Antibody Fv variants against a Ligilactobacillus phage head-tail joining protein

The target is the phage head-tail joining protein from Ligilactobacillus.

Target sequence: MRISAIDVGNIVKTLDEFDNTNTFIMREIPQTILESKKLPFAQITFLGNSPFDYASNFKRGELSESQIDIYVKDNKTGEKLTNSVEKALKNSDFEVYFTDFSTNYEYDFQVLRFRVRRYQIIK

Starting Fv, with heavy (H:) and light (L:) chains each numbered sequentially: VH: QVQLVQSGAEVKKPGASVKVSCKASGYTDEIELINWVRQAPGQGLEWMGDILIDDGETQYDKKFQGRVTMTRDTSISTAYMELSRLRSDDTAVYYCARILVDEIFSDDGVVWGQGTTVTVSS VL: DIQMTQSPSFLSASVGDRVTITCRASQGVLKGLAWYQQKPEKAPKRLIYAASKLVSGVPSRFSGSGSGTEFTLTISSLQPEDFATYYCQQLLLSPWTFGQGTKLEIK

Folding the sequences together gives this model.
């Protein structure tokens, strides 16, 4: 359910570094943000739903998956934000199942990536 | 700024259904949610469910699961909430509220309709 | 679902008083909490978002604090127009549930 990506975006917006001006939920990062190089900023991407058989006799739910991309200037900032994001998600019903820290070569940003999932009952 | 205009007051008998409409002055290219919230006389606000406008994806509070249906018609910028098998304790004012996903934490991001009074009496 | 419990349910105060309303979540909601003011026969009006941030145009006598499970709305000096019902709402995880409300009346 795409609503799960909204919930993920709201979790990110509770962090001191993020608000409505630098968090982009299920949309492209504006070119003006990319060119301004004002860091940090975040993008939440809905990855999709997968069927999940929670009970053997009934199809009861799906896994909703989202990606969090956080753009930072350096590794020190990245480590701080990784801890903040993981702490915030630990208090929710999302599970982090993938993390990555890499370079966006187009703009020379450091990028934190998290993939998160939540089980939801369809009916 | 988007304005939300709801359908007029309704009087229903127990066992009937009601369908409340919520017309927006226009939808944007942004991701929008319409929330439905009700308020019984002298009571607090009760979230019923929501709908994503662009694809019609819904979620409902467990209390209303099986009795509520939320839909939208994007061609006329209108969302609907239908509540079936009405009982006297469904008497309430029903509100729609539009939330822009990217503006949820601003005063421009949440806009309320004027409310629709539904009275269920025998 | 996350239950939101407000206290007190009813509060009587005088113009000029300092008033504090509390909201407790059944599980942590970080700073994902909003406060609303509702006057009779009107839709709710948002006052505070992200637990402590003031909505543009809301008077500075309103303030919010807290995180996790415990939150407060404070009105530092009541004005006649502040007599209303106040609601908290958690906005961290769907469904976005409301507190039961606090009715603030003139003493």
């Amino acid at each position: 359910m795409r609503i799960s990506a909204i919930d993920v975006g709201n979790i990110v917006k509770t962090l001191d570094e993020f608000d409505n001006t630098n968090t982009f939920i299920m949309r492209e990062i504006p070119q003006t943000i990319l060119e301004s190089k004002k860091l940090p900023f975040a993008q939440i991407t809905f990855l999709g739903n997968s069927p999940f058989d929670y009970a053997s006799n009934f199809k009861r739910g799906e896994l909703s998956e989202s990606q969090i991309d956080i753009y930072v200037k350096d590794n020190k900032t990245g480590e701080k934000l990784t801890n903040s994001v993981e702490k915030a998600l630990k208090n929710s019903d999302f599970e982090v199942y993938f993390t990555d820290f890499s370079t966006n070569y187009e703009y020379d940003f450091q990028v934190l990536r998290f993939r998160v999932r939540r089980y939801q009952i369809i009916k | 700024q988007v304005q939300l205009v709801q359908s007029g007051a309704e009087v229903k008998k127990p066992g009937a259904s009601v369908k409340v409409s919520c017309k927006a002055s226009g939808y944007t290219d942004e991701i929008e949610l319409i929330n439905w919230v009700r308020q019984a006389p002298g009571q607090g606000l009760e979230w019923m469910g929501d709908i994503l406008i662009d694809d019609g994806e819904t979620q409902y509070d467990k209390k209303f699961q099986g009795r509520v249906t939320m839909t939208r018609d994007t061609s006329i910028s209108t969302a609907y909430m239908e509540l079936s098998r009405l009982r006297s304790d469904d008497t309430a004012v029903y509100y729609c509220a539009r939330i822009l996903v990217d503006e949820i934490f601003s005063d421009d991001g949440v806009v309320w309709g004027q409310g629709t009074t539904v009275t269920v009496s025998s | 679902d996350i239950q939101m419990t407000q206290s007190p349910s009813f509060l009587s105060a005088s113009v000029g008083d300092r008033v504090t309303i509390t909201c407790r979540a059944s599980q942590g909601v970080l700073k994902g909490l909003a406060w609303y003011q509702q006057k009779p026969e009107k839709a709710p009006k948002r006052l505070i978002y992200a637990a402590s941030k003031l909505v543009s145009g809301v008077p500075s006598r309103f303030s919010g604090s807290g995180s996790g499970t415990e939150f407060t709305l404070t009105i530092s000096s009541l004005q006649p127009e502040d007599f209303a019902t106040y609601y908290c709402q958690q906005l961290l995880l769907s469904p976005w549930t409301f507190g039961q409300g606090t009715k603030l009346e003139i003493k």

All structures and binding outcomes here are computed predictions, untested by experiment.

Round 1. Is predicted binding worse or better with isoleucine in place of H:Leu52 and tyrosine in place of L:Trp96?

Result: Neither, so the starting design stays. H:Ile52 keeps leucine's contacts with target Arg2 and Ile3 and adds Ile6, while L:Tyr96 trades target Ile6 for a hydrogen bond to Asp7. The pose shifts, with gains and losses elsewhere that may cancel.

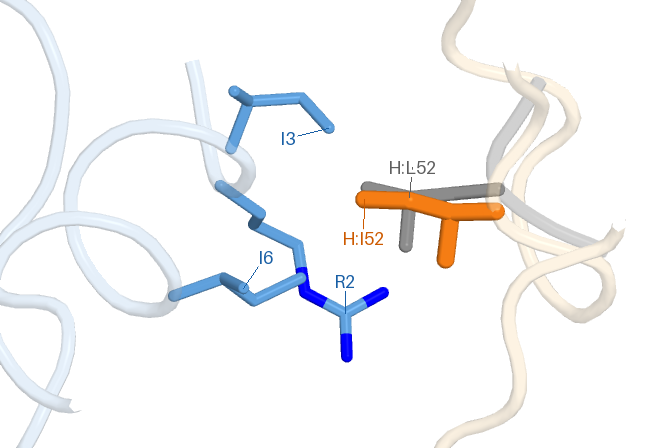
Isoleucine (orange) in place of H:Leu52 (gray), with target Arg2, Ile3 and Ile6 (blue). The close-ups each come from a single predicted structure, whose polar contacts are dashed; the text goes by what most predictions agree on, which may be fewer bonds.

Round 2. Is the variant with asparagine in place of H:Asp102, in CDR-H3, a stronger predicted binder?

Result: Yes, far stronger, and it becomes the best design so far. Asparagine gives up the salt bridge to target Arg27 but keeps the hydrogen bond to Ile25's backbone, settles against that strand residue, and bonds to Lys13 through its own backbone. A neutral amide may be easier to bury here than a charge.

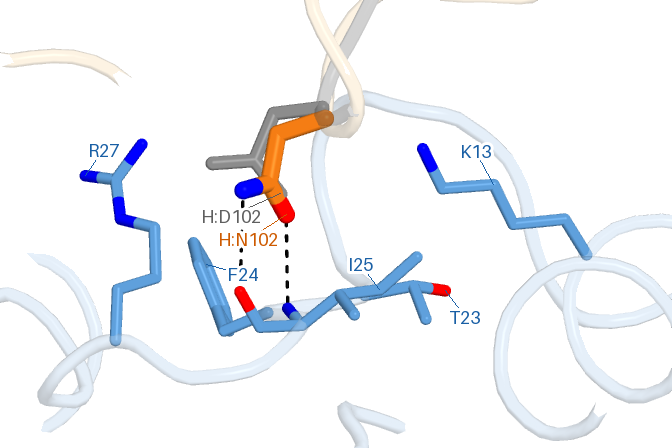
Asparagine in place of H:Asp102, with target Lys13, Ile25 and Arg27.

Round 3. Does leucine in place of L:Gly28 tend to improve or spoil modelled binding?

Result: It seems to do neither, and glycine stays. Leucine reaches target Asn91 where glycine has no steady partner, but this CDR-L1 contact apparently adds little.

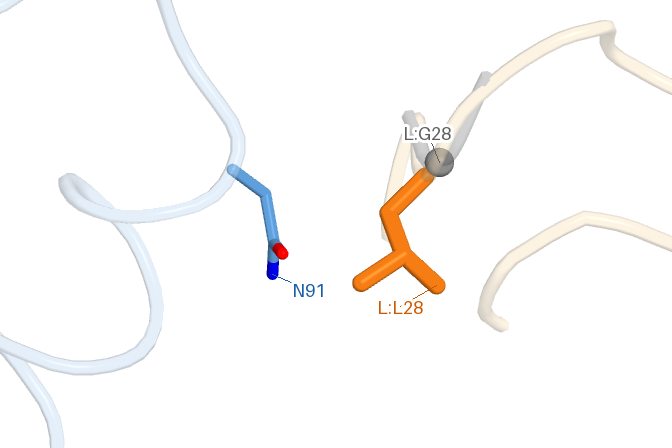
Leucine in place of L:Gly28, with target Asn91.

Round 4. Judge tyrosine in place of H:Leu52: does predicted binding drop?

Result: Yes, sharply, so leucine stays. Tyrosine keeps contact with target Ile3 but loses Arg2, and H:Asp54 and H:Asp55 lose their salt bridges to that arginine. Since isoleucine is tolerated in round 1, the larger ring probably disturbs the fit of CDR-H2.

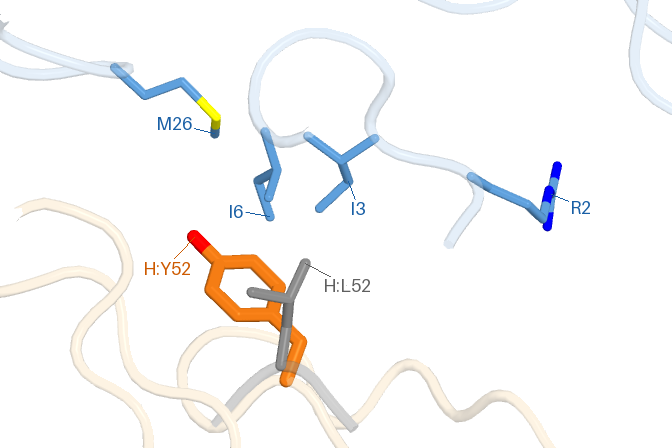
Tyrosine in place of H:Leu52, with target Arg2, Ile3, Ile6 and Met26.

Round 5. Would you expect phenylalanine in place of H:Asp29 to help the binder engage?

Result: No, predicted engagement seems unaffected, and aspartate stays. Neither side chain makes steady contact with the target from this CDR-H1 position.

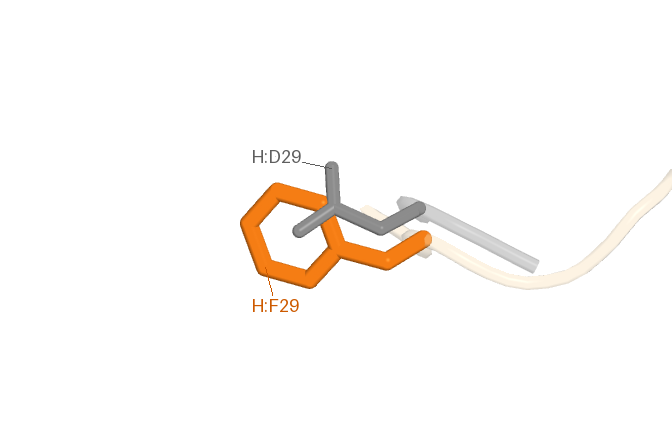
Phenylalanine in place of H:Asp29, with no target residue near enough to draw.

Round 6. Is predicted binding worse or better with glutamate in place of L:Gly32 and lysine in place of L:Ser94?

Result: Far worse, and both are dropped. Beforehand, L:Gly32 grazes target Thr14 and the L:Ser94 backbone hydrogen-bonds to target Asp7. The variant cannot be placed reliably. Long charged side chains may crowd the target helix, but neither replacement can be blamed alone.

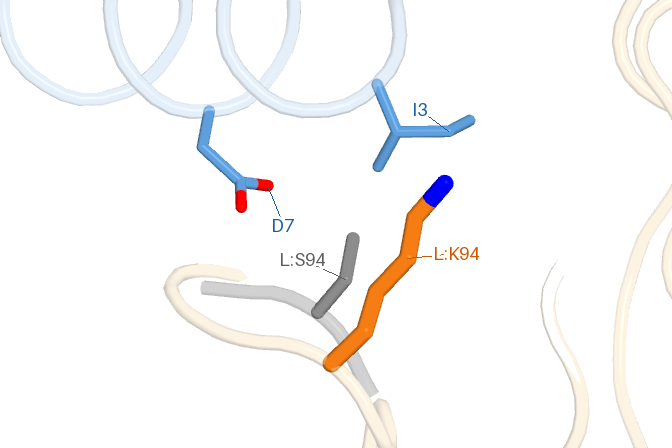
Lysine in place of L:Ser94, laid onto the earlier pose, with target Ile3 and Asp7.

Round 7. Does glutamine in place of L:Leu30 make a stronger binder?

Result: No, it is predicted to bind about as well, and leucine stays. Leucine rests against target Ile11 and Thr14. Glutamine loses Ile11 but adds a hydrogen bond to Thr14, apparently an even trade.

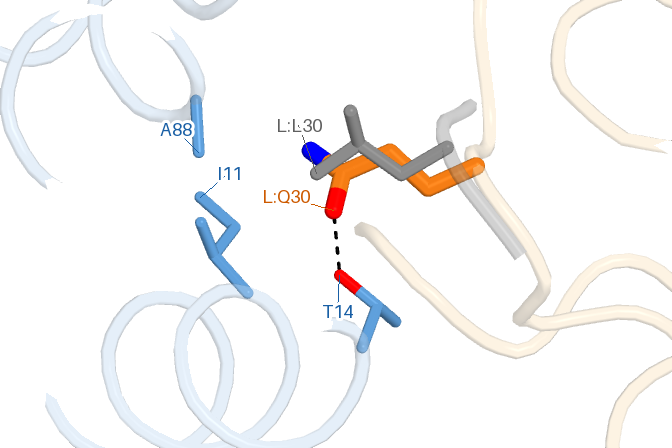
Glutamine in place of L:Leu30, with target Ile11, Thr14 and Ala88.

Round 8. Does phenylalanine in place of H:Asn102 tend to improve or spoil binding?

Result: It spoils predicted binding severely and is dropped. No dependable pose emerges. The ring probably cannot fit where asparagine bonds to target Lys13 and Ile25, and it has no polar group to offer.

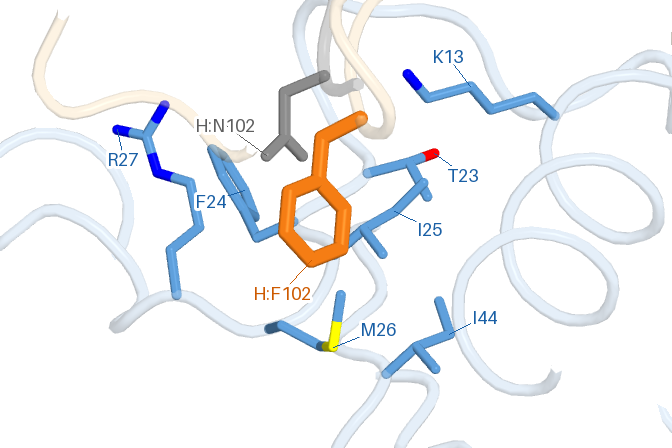
Phenylalanine in place of H:Asn102, laid onto the earlier pose, with target Lys13, Ile25 and Arg27.

Round 9. Judge tryptophan in place of H:Glu57: does computed binding drop?

Result: Yes, it drops, so glutamate stays. Tryptophan lies against target Met1 and Ile3 but loses glutamate's hydrogen bonds to the backbone of Arg2 and Ile3. A carboxylate likely suits the exposed amides at the start of this helix.

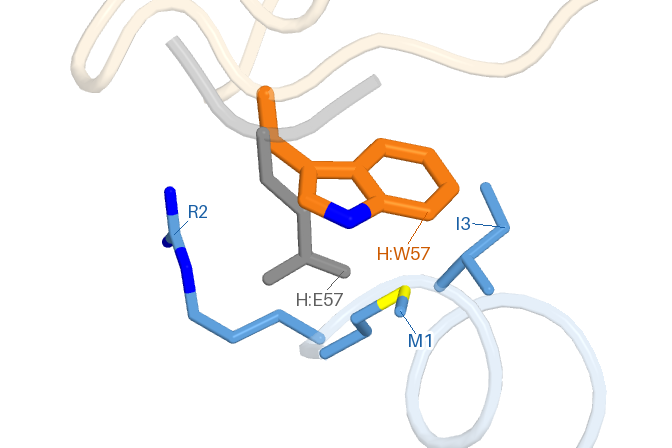
Tryptophan in place of H:Glu57, with target Met1, Arg2 and Ile3.

Round 10. Would you expect serine in place of H:Asn102, with tryptophan in place of H:Phe105, to help engagement?

Result: No, the pair is expected to hinder it and is dropped. Serine only brushes the target, losing the bonds to Lys13 and Ile25. Tryptophan keeps target Thr14 but loses Lys13 and the backbone bond to Asn20. Either replacement could be responsible.

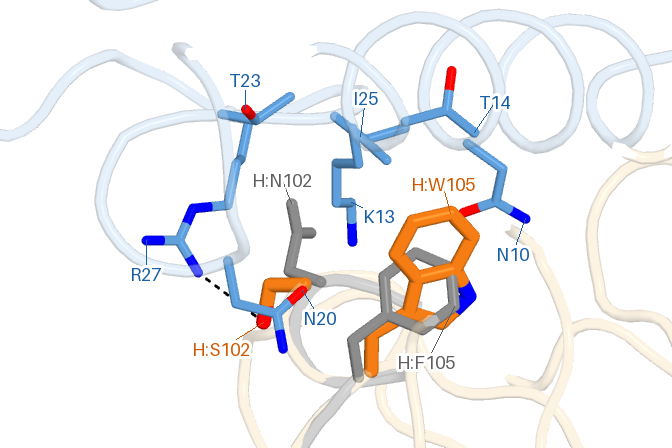
Serine and tryptophan in place of H:Asn102 and H:Phe105, with target Lys13, Thr14, Asn20 and Ile25.

Round 11. Is predicted binding worse or better with tryptophan in place of H:Asp55?

Result: Neither, and aspartate stays. Tryptophan leaves target Arg2 for Met26. The salt bridges from H:Asp54 and H:Asp55 to Arg2 disappear, but H:Glu57 takes up that pairing, which may compensate.

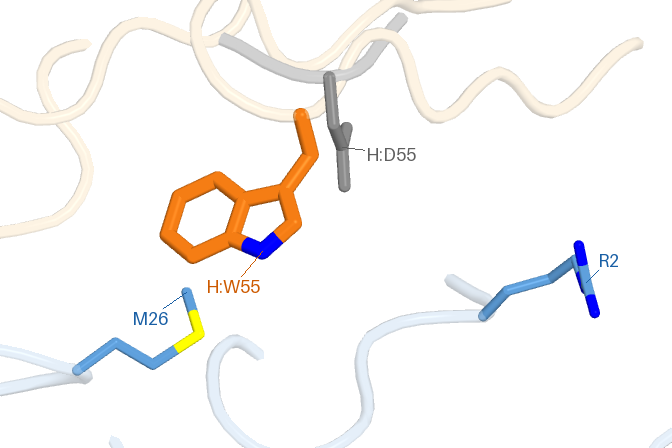
Tryptophan in place of H:Asp55, with target Arg2 and Met26.

Round 12. Is the variant with asparagine in place of L:Leu91, in CDR-L3, a stronger predicted binder?

Result: Yes, stronger, and it becomes the best design so far. Leucine's backbone hydrogen bond to target Asn10 fades to a glancing contact, and L:Trp96 loses target Ile6. These changes do not explain the gain.

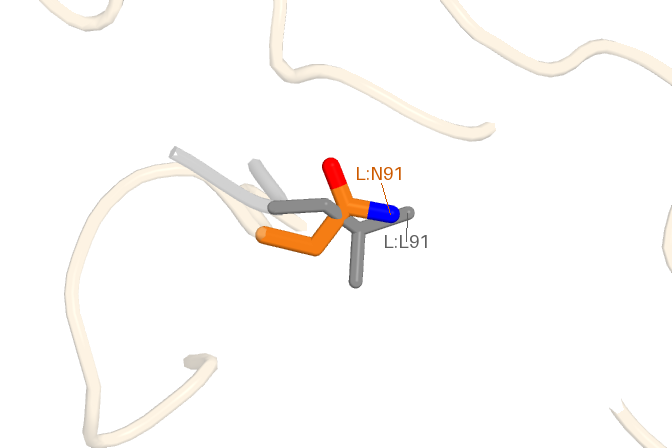
Asparagine in place of L:Leu91, with no target residue near enough to draw.

Round 13. Do isoleucine in place of H:Asn102 and serine in place of H:Ile104 tend to improve or spoil binding?

Result: They tend to spoil predicted binding and are dropped. H:Ser104 hydrogen-bonds to target Asn10 and Lys13 where its predecessor only skims the surface. H:Ile102, however, trades the bonds to target Lys13 and Ile25 for contacts with Asn20 and Arg27, which may cost more than serine adds.

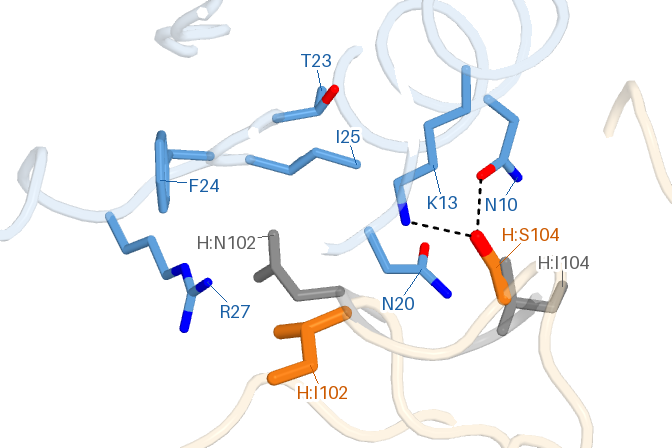
Isoleucine and serine in place of H:Asn102 and H:Ile104, with target Asn10, Lys13, Asn20 and Ile25.

Round 14. Judge aspartate in place of H:Glu30: does predicted binding drop?

Result: No, it holds steady, and the best design so far is unchanged. Glutamate has no lasting contact, while aspartate forms a salt bridge with target Arg27 that seems worth little alone.

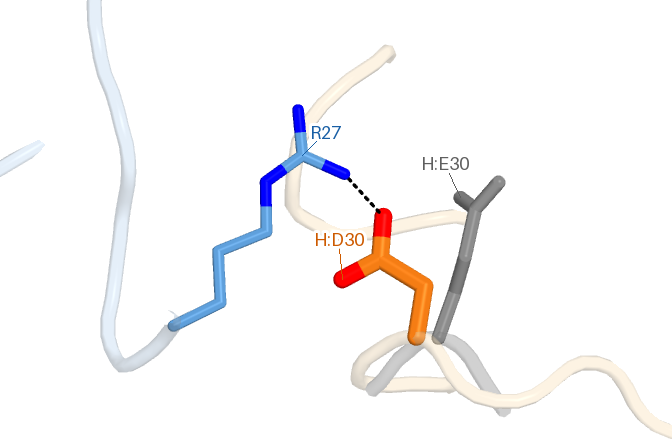
Aspartate in place of H:Glu30, with target Arg27.

Round 15. Would you expect aspartate in place of H:Glu30, together with tyrosine in place of H:Ile99, to help engagement?

Result: Yes, the pair is predicted to help, and both are carried forward. H:Asp30 again pairs with target Arg27, and H:Phe105 gains contact with target Asn10. Round 14 implies that the gain needs tyrosine, alone or with aspartate. Like isoleucine, it has no steady target contact, so it may act by shaping CDR-H3.

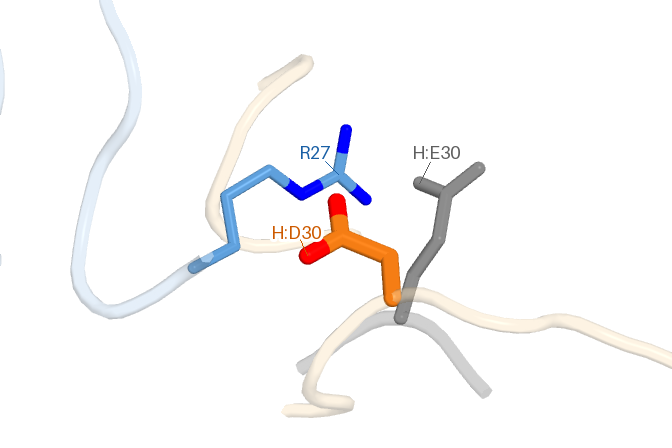
Aspartate in place of H:Glu30 in the paired variant, with target Arg27.

Round 16. Is predicted binding worse or better with tyrosine in place of H:Asn102 and leucine in place of H:Ser106?

Result: Far worse, and both are dropped. Tyrosine keeps target Arg27 but loses Lys13 and Ile25, while leucine loses serine's faint contact with target Asn20. The echo of round 8 suggests that rings fit poorly at H:102, though leucine may contribute.

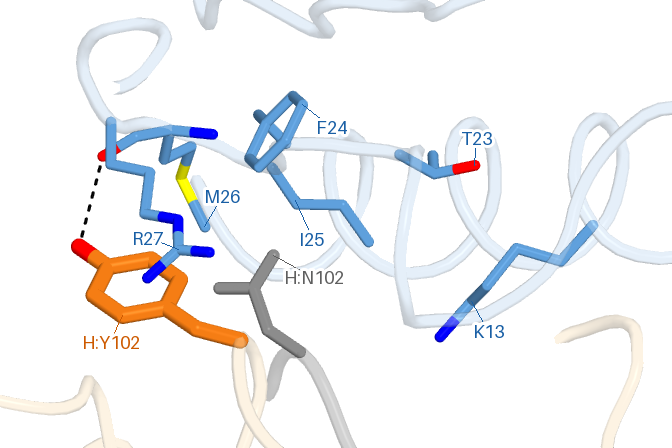
Tyrosine in place of H:Asn102, with target Lys13, Ile25 and Arg27.

Round 17. Does glycine in place of L:Leu92 make a stronger binder?

Result: No, it is predicted to be weaker, so leucine stays. Leucine covers target Asn10 and Ile11, whereas glycine offers only a backbone hydrogen bond to Asn10. H:Phe105 also loses target Asn10 and Asn20, and new contacts elsewhere apparently fail to compensate.

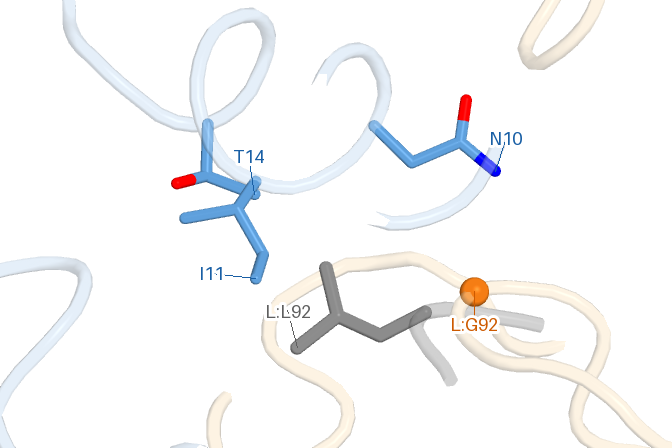
Glycine in place of L:Leu92, with target Asn10, Ile11 and Thr14.

The best design overall comes from round 15. It carries H:Asp30, H:Tyr99, H:Asn102 and L:Asn91, has a confidently modelled interface, and is predicted to bind far better than the start.

Final sequence: VH: QVQLVQSGAEVKKPGASVKVSCKASGYTDDIELINWVRQAPGQGLEWMGDILIDDGETQYDKKFQGRVTMTRDTSISTAYMELSRLRSDDTAVYYCARYLVNEIFSDDGVVWGQGTTVTVSS VL: DIQMTQSPSFLSASVGDRVTITCRASQGVLKGLAWYQQKPEKAPKRLIYAASKLVSGVPSRFSGSGSGTEFTLTISSLQPEDFATYYCQQNLLSPWTFGQGTKLEIK

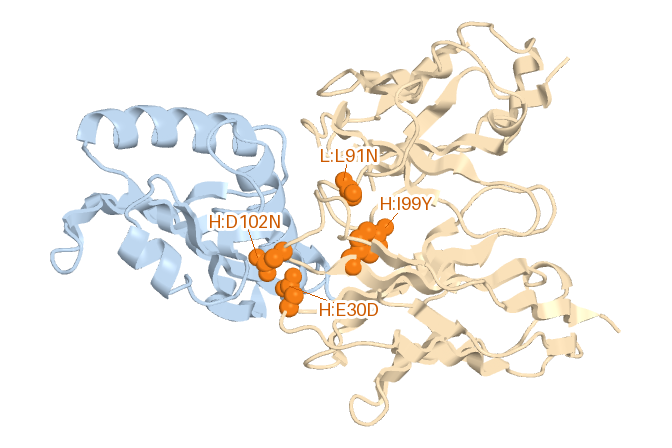
The final complex, with the target pale blue, the binder pale orange and changed side chains as orange spheres.

Against this target, the predictions favor asparagine at H:102, a compact neutral amide lodged by target Lys13 and Ile25. Around target Arg2 they favor an aliphatic residue at H:52 and acidic neighbors, notably H:Glu57 for its bonds to the target backbone, while H:Asp55 is replaceable. Along the target helix they favor hydrophobic cover from L:Leu92 and probably H:Phe105. They also favor L:Asn91, and H:Tyr99 alongside H:Asp30, for reasons that direct contacts leave unclear.

They disfavor aromatic rings at H:52, H:57 and H:102, glycine at L:92, and the long charged pair tried at L:32 and L:94. An extra contact alone, as at L:28 or H:30, brings no clear predicted gain.